The target is a DUF1415 domain-containing protein from Thiofilum.

Target sequence: MSEQENEHAAVLQATRCWVEQWVVKENLCPFAGKPVRENRVLYQVSHAQRPKQLLSDLTQALEHLAHTPVQELETTLLIHPNVLQDFGVYNAFLDQVDDLLLELDLEGEIQVASFHPHYQFADTDYDDVENFTNRSPYPMLHLIREASIEQAIDYHPNIDAIPIRNIEHVRNLGIEHMRTLLAQCKRD

Starting minibinder sequence: MSREEIKKEVRRVLFVHFFFANPERFEEVLRAFERLARNSDGDEKFLKRALRRIVRKILQKHF

Folding the sequences together gives this model.
């Protein structure tokens, strides 16, 4: 396999590990397990090296999700290891994502969630463990159907407790556990 | 938008960010969005876009 194909495969493997061993296994998102088990999550690597290339890949991924039945594809993870590696630049780029959703008439149909290796919540220190809930192995954009969000919220009787539980859980696990998990996912 | 619709919309956007439900931050987002929604009646797409920007401004670190 070429060097690019090997890097592509490593990016996919690390992201699957993170989703399966962190998000699903530790129940950070109680709605993720079924689509993962049913293979309805698309893990897609963007080879973009510039933001305009990423917007082009994002456009295609958004249109694909919007035109594919939810029974075949629940959600897409667009992983972009070669662009927006700085979290500040990544965060600023999210305004362009919002502009794209409006341009494609997908407001109210799809939301885009953010995950980044250096994700940092406001009013936290970089090493605060709660930041690890959103620290993925590689920068990525999570394309989520609004209908899926609505079903999740309507189905769960105590949706407001999930983020509170998640923060307590990462605090109980501790920062060294989180660093080990991410390192293991990136090693295979 | 009614206050209940505003709260529901705030929850939808915060749900996408899963992982940080500080009550003070929720109330801060809610107040900011309520002010915007009262001043911009009827344009749901504008309000949803503005809410995501409010959430990012309040929840994510800026450099």
């Amino acid at each position: 396999m070429s060097e690019q194909e090997n890097e592509h495969a490593a990016v996919l493997q690390a992201t699957r590990c993170w989703v399966e061993q962190w998000v699903v296994k530790e129940n950070l998102c109680p709605f993720a397990g079924k689509p993962v088990r049913e293979n309805r999550v698309l893990y897609q690597v963007s080879h973009a090296q510039r933001p305009k290339q990423l917007l082009s890949d994002l456009t295609q991924a958004l249109e694909h999700l919007a035109h594919t039945p939810v029974q075949e594809l629940e959600t897409t993870l667009l992983i972009h290891p070669n662009v927006l590696q700085d979290f500040g630049v990544y965060n600023a780029f999210l305004d362009q994502v919002d502009d794209l959703l409006l341009e494609l008439d997908l407001e109210g149909e799809i939301q885009v969630a953010s995950f980044h290796p250096h994700y940092q919540f406001a009013d936290t220190d970089y090493d605060d463990v709660e930041n690890f809930t959103n620290r993925s192995p590689y920068p990525m954009l999570h394309l989520i159907r609004e209908a899926s969000i609505e079903q999740a919220i309507d189905y769960h009787p105590n949706i407001d407790a999930i983020p509170i539980r998640n923060i307590e859980h990462v605090r109980n696990l501790g920062i060294e556990h989180m660093r080990t998990l991410l390192a293991q996912c990136k090693r295979d | 938008m009614s206050r209940e619709e505003i709260k529901k919309e705030v929850r939808r956007v915060l749900f996408v960010h899963f992982f940080f439900a500080n009550p003070e931050r929720f109330e801060e987002v809610l107040r900011a969005f309520e002010r915007l929604a009262r001043n911009s009646d009827g344009d749901e797409k504008f309000l949803k876009r503005a809410l995501r920007r409010i959430v990012r401004k309040i929840l994510q670190k800026h450099f």

Every structure and outcome here is a computational prediction, and no binding has been measured.

## Step 1: positions 16 and 17

Mutating the binder's valine 16 to alanine and histidine 17 to asparagine gives a design that ranks higher and becomes the current lead. In the first helix, the smaller Ala16 keeps the target's Gln111 but lets go of Ala113 and Ile144. Where His17 only grazes the target, Asn17 rests against Ala113 and hydrogen bonds through its backbone to Asn134. The pair may seat the helix better, though neither mutation is tested alone.

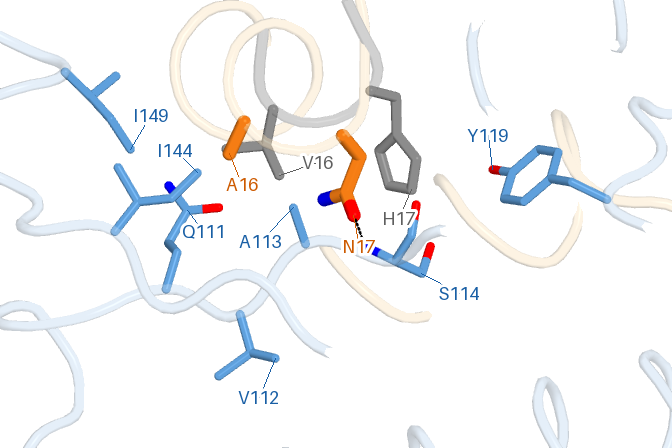
Valine 16 to alanine and histidine 17 to asparagine near target Gln111 and Ala113, with old side chains gray, new ones orange and target residues blue. Dashes in these pictures mark polar contacts in a single prediction; the text follows the consensus of the predictions, so the two can differ.

## Step 2: positions 11 and 16

With arginine 11 to asparagine and alanine 16 to tryptophan, the design ranks far lower. The salt bridge from position 11 to target Asp160 becomes a hydrogen bond, and Trp16 shifts from the target's Gln111 to Cys29, Ala32, His142 and Ile144. The lost charge pair, the bulky ring or both could be responsible.

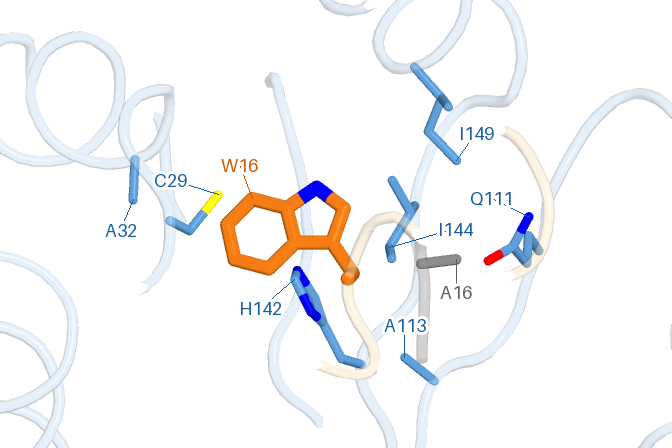
Alanine 16 to tryptophan, with target Cys29, Ala32, His142 and Ile144.

## Step 3: positions 18 and 49

Phenylalanine 18 to glycine, paired with arginine 49 to lysine, ranks lower. Lys49, in the third helix, gains a salt bridge to target Asp99, but the binder's loop loses its aromatic contact with target Phe115. Glycine removes hydrophobic surface and adds flexibility, which plausibly outweighs the new bridge.

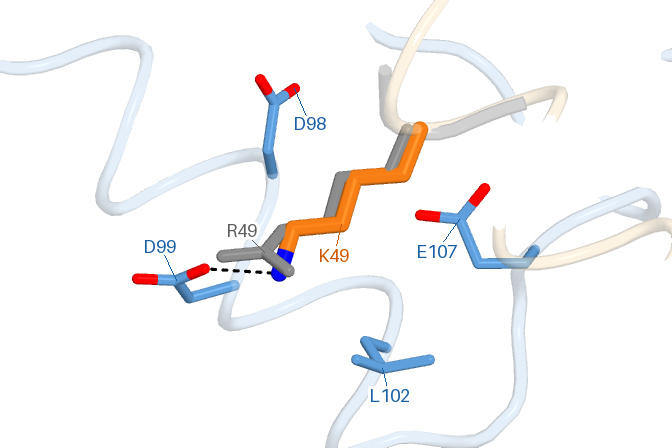
Arginine 49 to lysine, with target Asp98, Asp99 and Glu107.

## Step 4: position 23

The design ranks lower when proline 23 is changed to leucine. In the binder's second helix, proline lies against target Ile164, whereas leucine finds no lasting partner. The rigid ring probably provides a fit that a flexible hydrophobic side chain cannot.

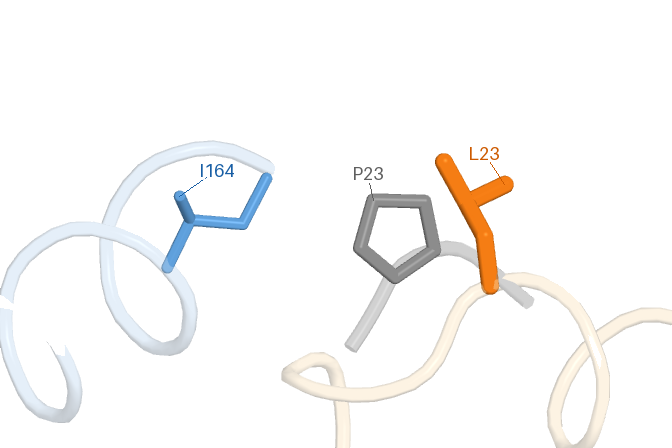
Proline 23 to leucine, with target Ile164.

## Step 5: positions 12 and 25

Arginine 12 to isoleucine and arginine 25 to lysine leave the ranking about level, so the current lead stays. Lys25 preserves the salt bridge to target Asp123. Position 12 gives up its bridge to target Glu150 and its backbone hydrogen bond to Gln111, but spreads across Glu146, Ile149, Glu150 and Ile153. That packing and a new bridge from binder Lys48 to target Glu146 may offset the losses.

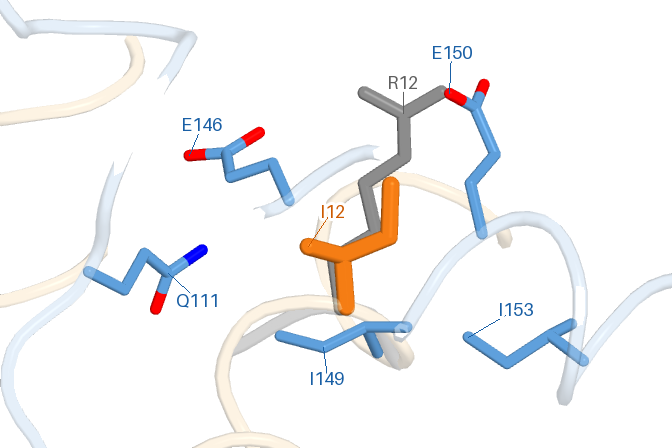
Arginine 12 to isoleucine, with target Glu146, Ile149, Glu150 and Ile153.

## Step 6: position 17

Asparagine 17 to isoleucine ranks lower. The contact with target Ala113 and the backbone hydrogen bond to Asn134 both disappear, leaving only glancing contact with Tyr119 and Asn134. A branched, nonpolar side chain seems to sit poorly against these target strands.

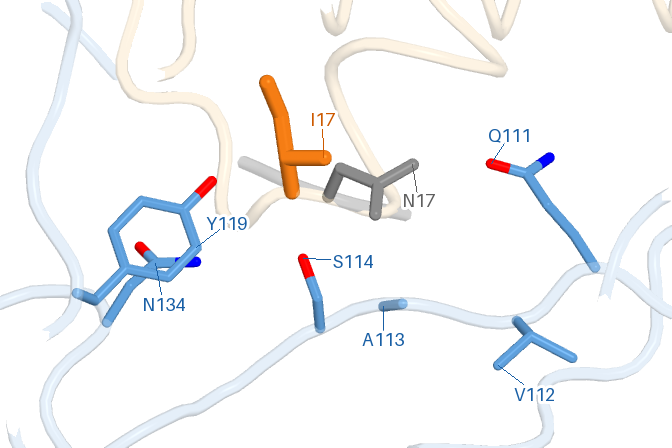
Asparagine 17 to isoleucine, with target Ala113, Tyr119 and Asn134.

## Step 7: positions 19 and 56

A variant combining phenylalanine 19 to leucine with arginine 56 to methionine ranks lower. Position 19 moves from target Cys29 to Phe121. Met56 still touches target Leu94 but cannot form arginine's salt bridges to Asp95 and Asp98, and binder Lys61 loses its hold on target Gln120. Removing a positive charge beside that acidic helix is a likely cost, though the loop mutation may contribute.

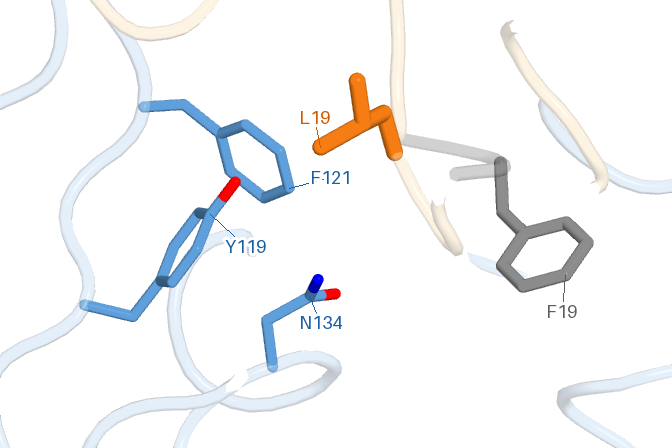
Phenylalanine 19 to leucine near target Tyr119 and Phe121, with the old binder laid onto the new pose.

## Step 8: position 53

Changing arginine 53 to glycine makes no real difference to the ranking, and the mutation is not kept. The salt bridges to target Asp95 and Asp99 vanish, while binder Arg49 gains a hydrogen bond to the Asp95 backbone and binder Phe20 reaches target Glu130. The bridges appear dispensable, perhaps because neighboring arginines still face the acidic patch.

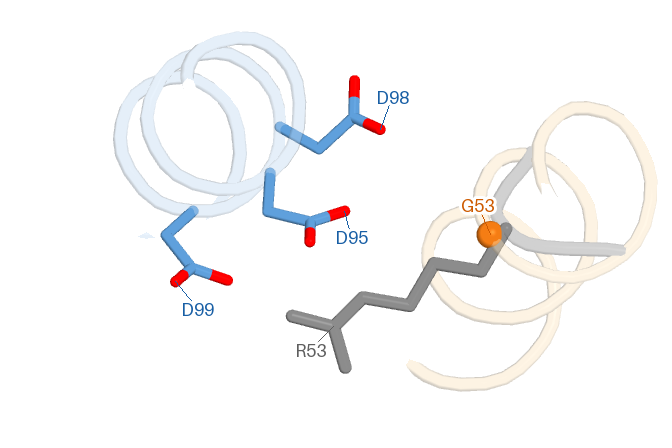
Arginine 53 to glycine, with target Asp95, Asp98 and Asp99.

## Step 9: position 49

Arginine 49 to serine ranks higher and is carried forward. The arginine only brushes the target's Asp98, Asp99 and Glu107, whereas serine settles against Leu102. Binder Phe18, Phe20 and Phe63 also gain contacts with target Thr133, Ile164 and Phe87, respectively. Shortening a long, poorly engaged side chain may let the whole binder sit more snugly.

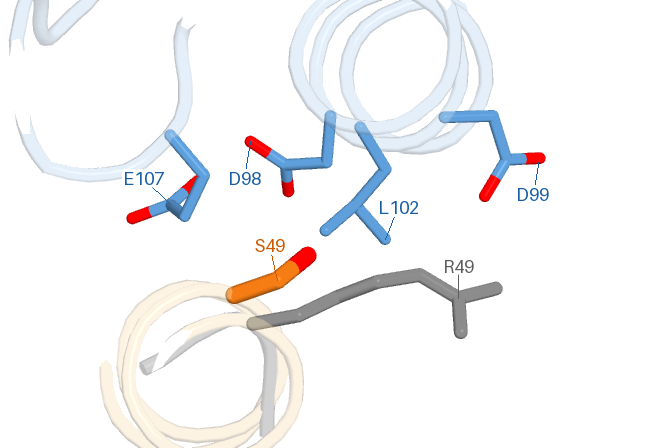
Arginine 49 to serine, with target Asp99 and Leu102.

## Step 10: positions 53 and 60

Together, arginine 53 to lysine and glutamine 60 to valine rank higher, and both join the current lead. Lys53 retains the salt bridge to target Asp99 and still lies against Asp95. In the binder's tail, Gln60 hydrogen bonds to the target's Asn91, Ser114 and Tyr119, while Val60 instead nestles among Phe87, Asn91 and Tyr119. Since position 53 tolerates even glycine, hydrophobic packing beside these aromatic rings is the likelier explanation, although no variant isolates it.

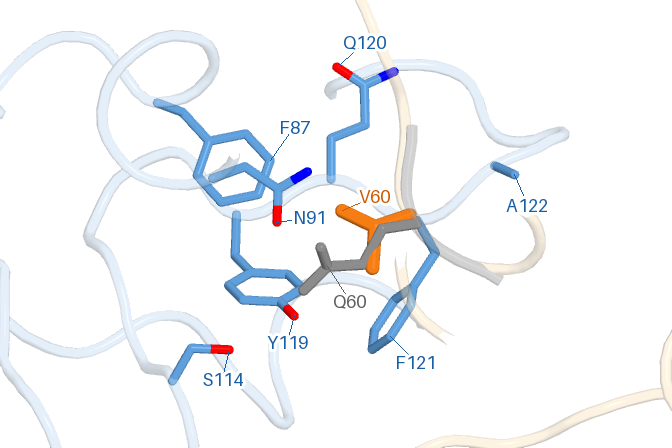
Glutamine 60 to valine, with target Phe87, Asn91, Ser114 and Tyr119.

## Step 11: positions 17 and 61

Introducing asparagine 17 to lysine and lysine 61 to aspartate produces a design that ranks far lower. Lys17 keeps the backbone bond to target Asn134, but trades Asn17's Gln111 hydrogen bond and Ala113 contact for a bond to the Val112 backbone. Asp61 bonds to target Asn91 and abandons the backbone pairing with Gln120. Burying lysine's charge could be costly, as could bringing aspartate toward an acidic target.

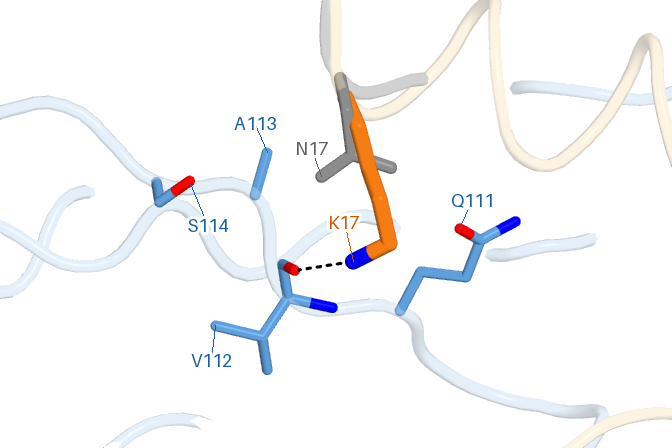
Asparagine 17 to lysine, with target Gln111, Val112 and Ala113.

## Step 12: positions 20 and 52

The ranking holds roughly steady with phenylalanine 20 to proline and arginine 52 to asparagine, and neither is adopted. Pro20 keeps target Ile167 and exchanges Pro163 and Ile164 for Phe121. Asn52 loses the salt bridges to target Asp98 and Glu107 but hydrogen bonds to Asp98. A neutral polar group may therefore suffice here, possibly helped by a new bridge between binder Lys8 and target Glu150.

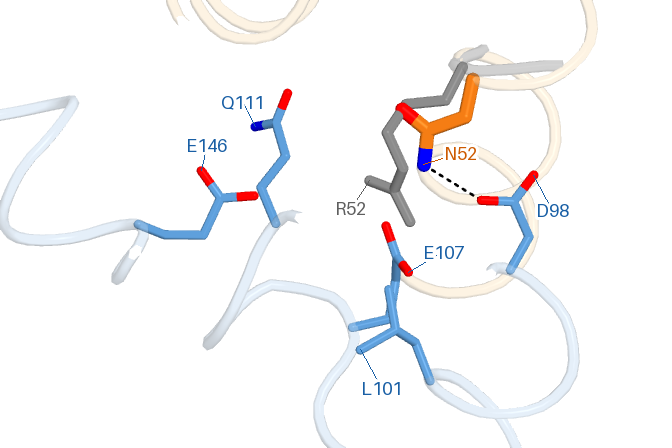
Arginine 52 to asparagine, with target Asp98, Glu107 and Gln111.

## Step 13: position 12

Made alone on the current lead, arginine 12 to isoleucine ranks lower. Isoleucine touches the target's Ile149, Glu150 and Ile153, but the Glu150 salt bridge goes, as does binder Asn17's hydrogen bond to target Gln111. Unlike in step 5, no bridge appears from binder Lys48, although binder Lys8 reaches target Asp154. The cost of losing this arginine seems to depend on the surrounding sequence.

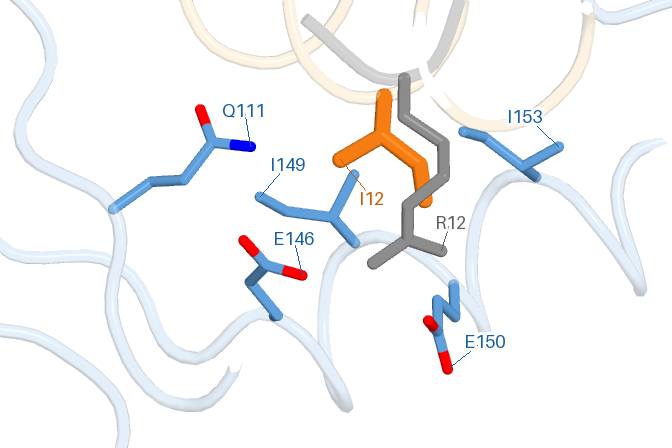
Arginine 12 to isoleucine, with target Ile149, Glu150 and Ile153.

## Step 14: positions 45 and 59

Lysine 45 to isoleucine with leucine 59 to threonine ranks lower. Ile45 stays against target Glu107 but forfeits the Asp105 salt bridge, while Thr59 maintains the backbone bond to target Ala122. The binder's Phe15, Phe19 and Phe20 also shed contacts. The missing charge may matter, or threonine, a poorer helix former, may unsettle the binder.

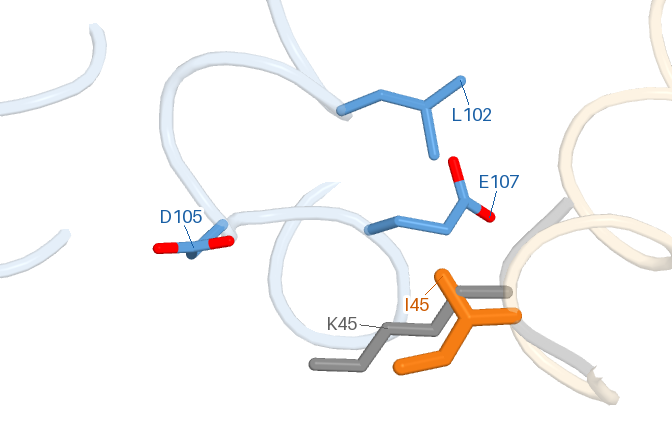
Lysine 45 to isoleucine, with target Asp105 and Glu107.

## Step 15: positions 48 and 52

After lysine 48 to asparagine and arginine 52 to leucine, the design ranks far lower. In the current lead, Lys48 only skims target Glu107, while Arg52 bridges Asp98 and Glu107. The variant cannot be placed reliably on the target, so its contacts offer no explanation. One possibility is that leucine, unlike asparagine, leaves those carboxylates without a polar partner just as nearby positive charge is removed.

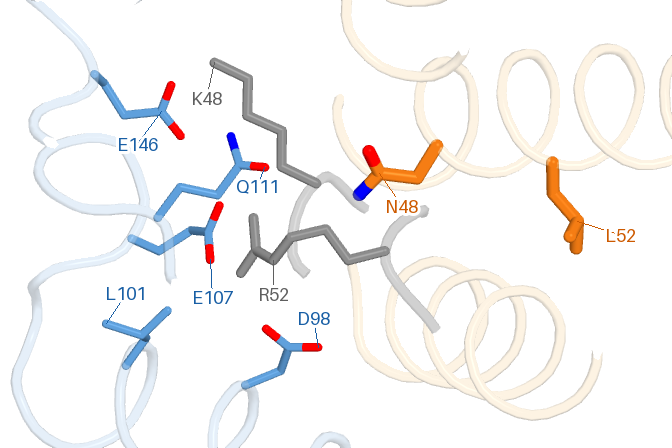
Arginine 52 to leucine and lysine 48 to asparagine near target Asp98 and Glu107, with the variant laid onto the earlier design's pose.

## Step 16: positions 52 and 53

The combination of arginine 52 to glutamate and lysine 53 to glutamine ranks far lower. Glu52 puts negative charge beside the target's Asp98, Glu107 and Glu146, and Gln53 loses the bridge to Asp99. Given the earlier tolerance at position 53, repulsion at 52 is the likelier cause.

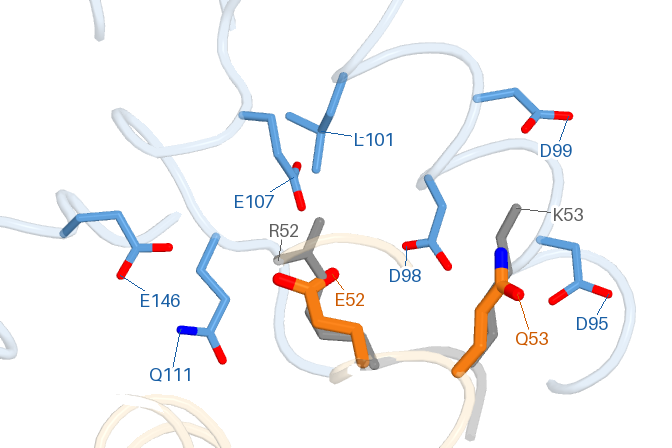
Arginine 52 to glutamate and lysine 53 to glutamine, with target Asp98, Asp99, Glu107 and Glu146.

## What the predictions favor

The best design comes from step 10 and ranks far higher than the start, with a confidently predicted interface. It carries Ala16, Asn17, Ser49, Lys53 and Val60.

Final sequence: MSREEIKKEVRRVLFANFFFANPERFEEVLRAFERLARNSDGDEKFLKSALRKIVRKILVKHF

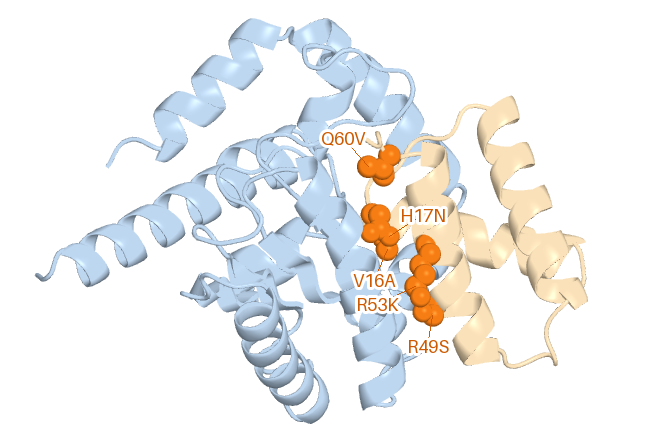
The final complex, with the target pale blue, the binder pale orange and side chains that differ from the start as orange spheres.

The predictions favor hydrophobic contacts bordered by positive charge. Binder Phe15, never mutated, sits among target Phe31, Ile149 and Ile162. Phe18 meets target Phe115, Phe19 meets Tyr119 and Phe121, and Val60 fits beside Phe87 and Tyr119. Small residues suit binder positions 16 and 49, asparagine suits 17, and proline is preferred to leucine at 23. The backbones of binder residues 59 and 61 pair with target Ala122 and Gln120.

Around these contacts, the favored design sets binder Arg11 against target Asp160, Arg12 against Glu150, and Arg25 against Asp123, where lysine also serves. Its Lys45, Arg52 and Arg56 face the target's acidic stretch from Asp95 to Glu107. Not every bridge is needed, since position 53 tolerates glycine and 52 accepts asparagine in one pairing.

Isoleucine at binder position 12 or 17 is best avoided. On the less certain evidence of paired mutations, so are bulk at 16, lysine at 17, glycine at 18, aspartate at 61, nonpolar residues at 45, 52 or 56, and especially negative charge at 52.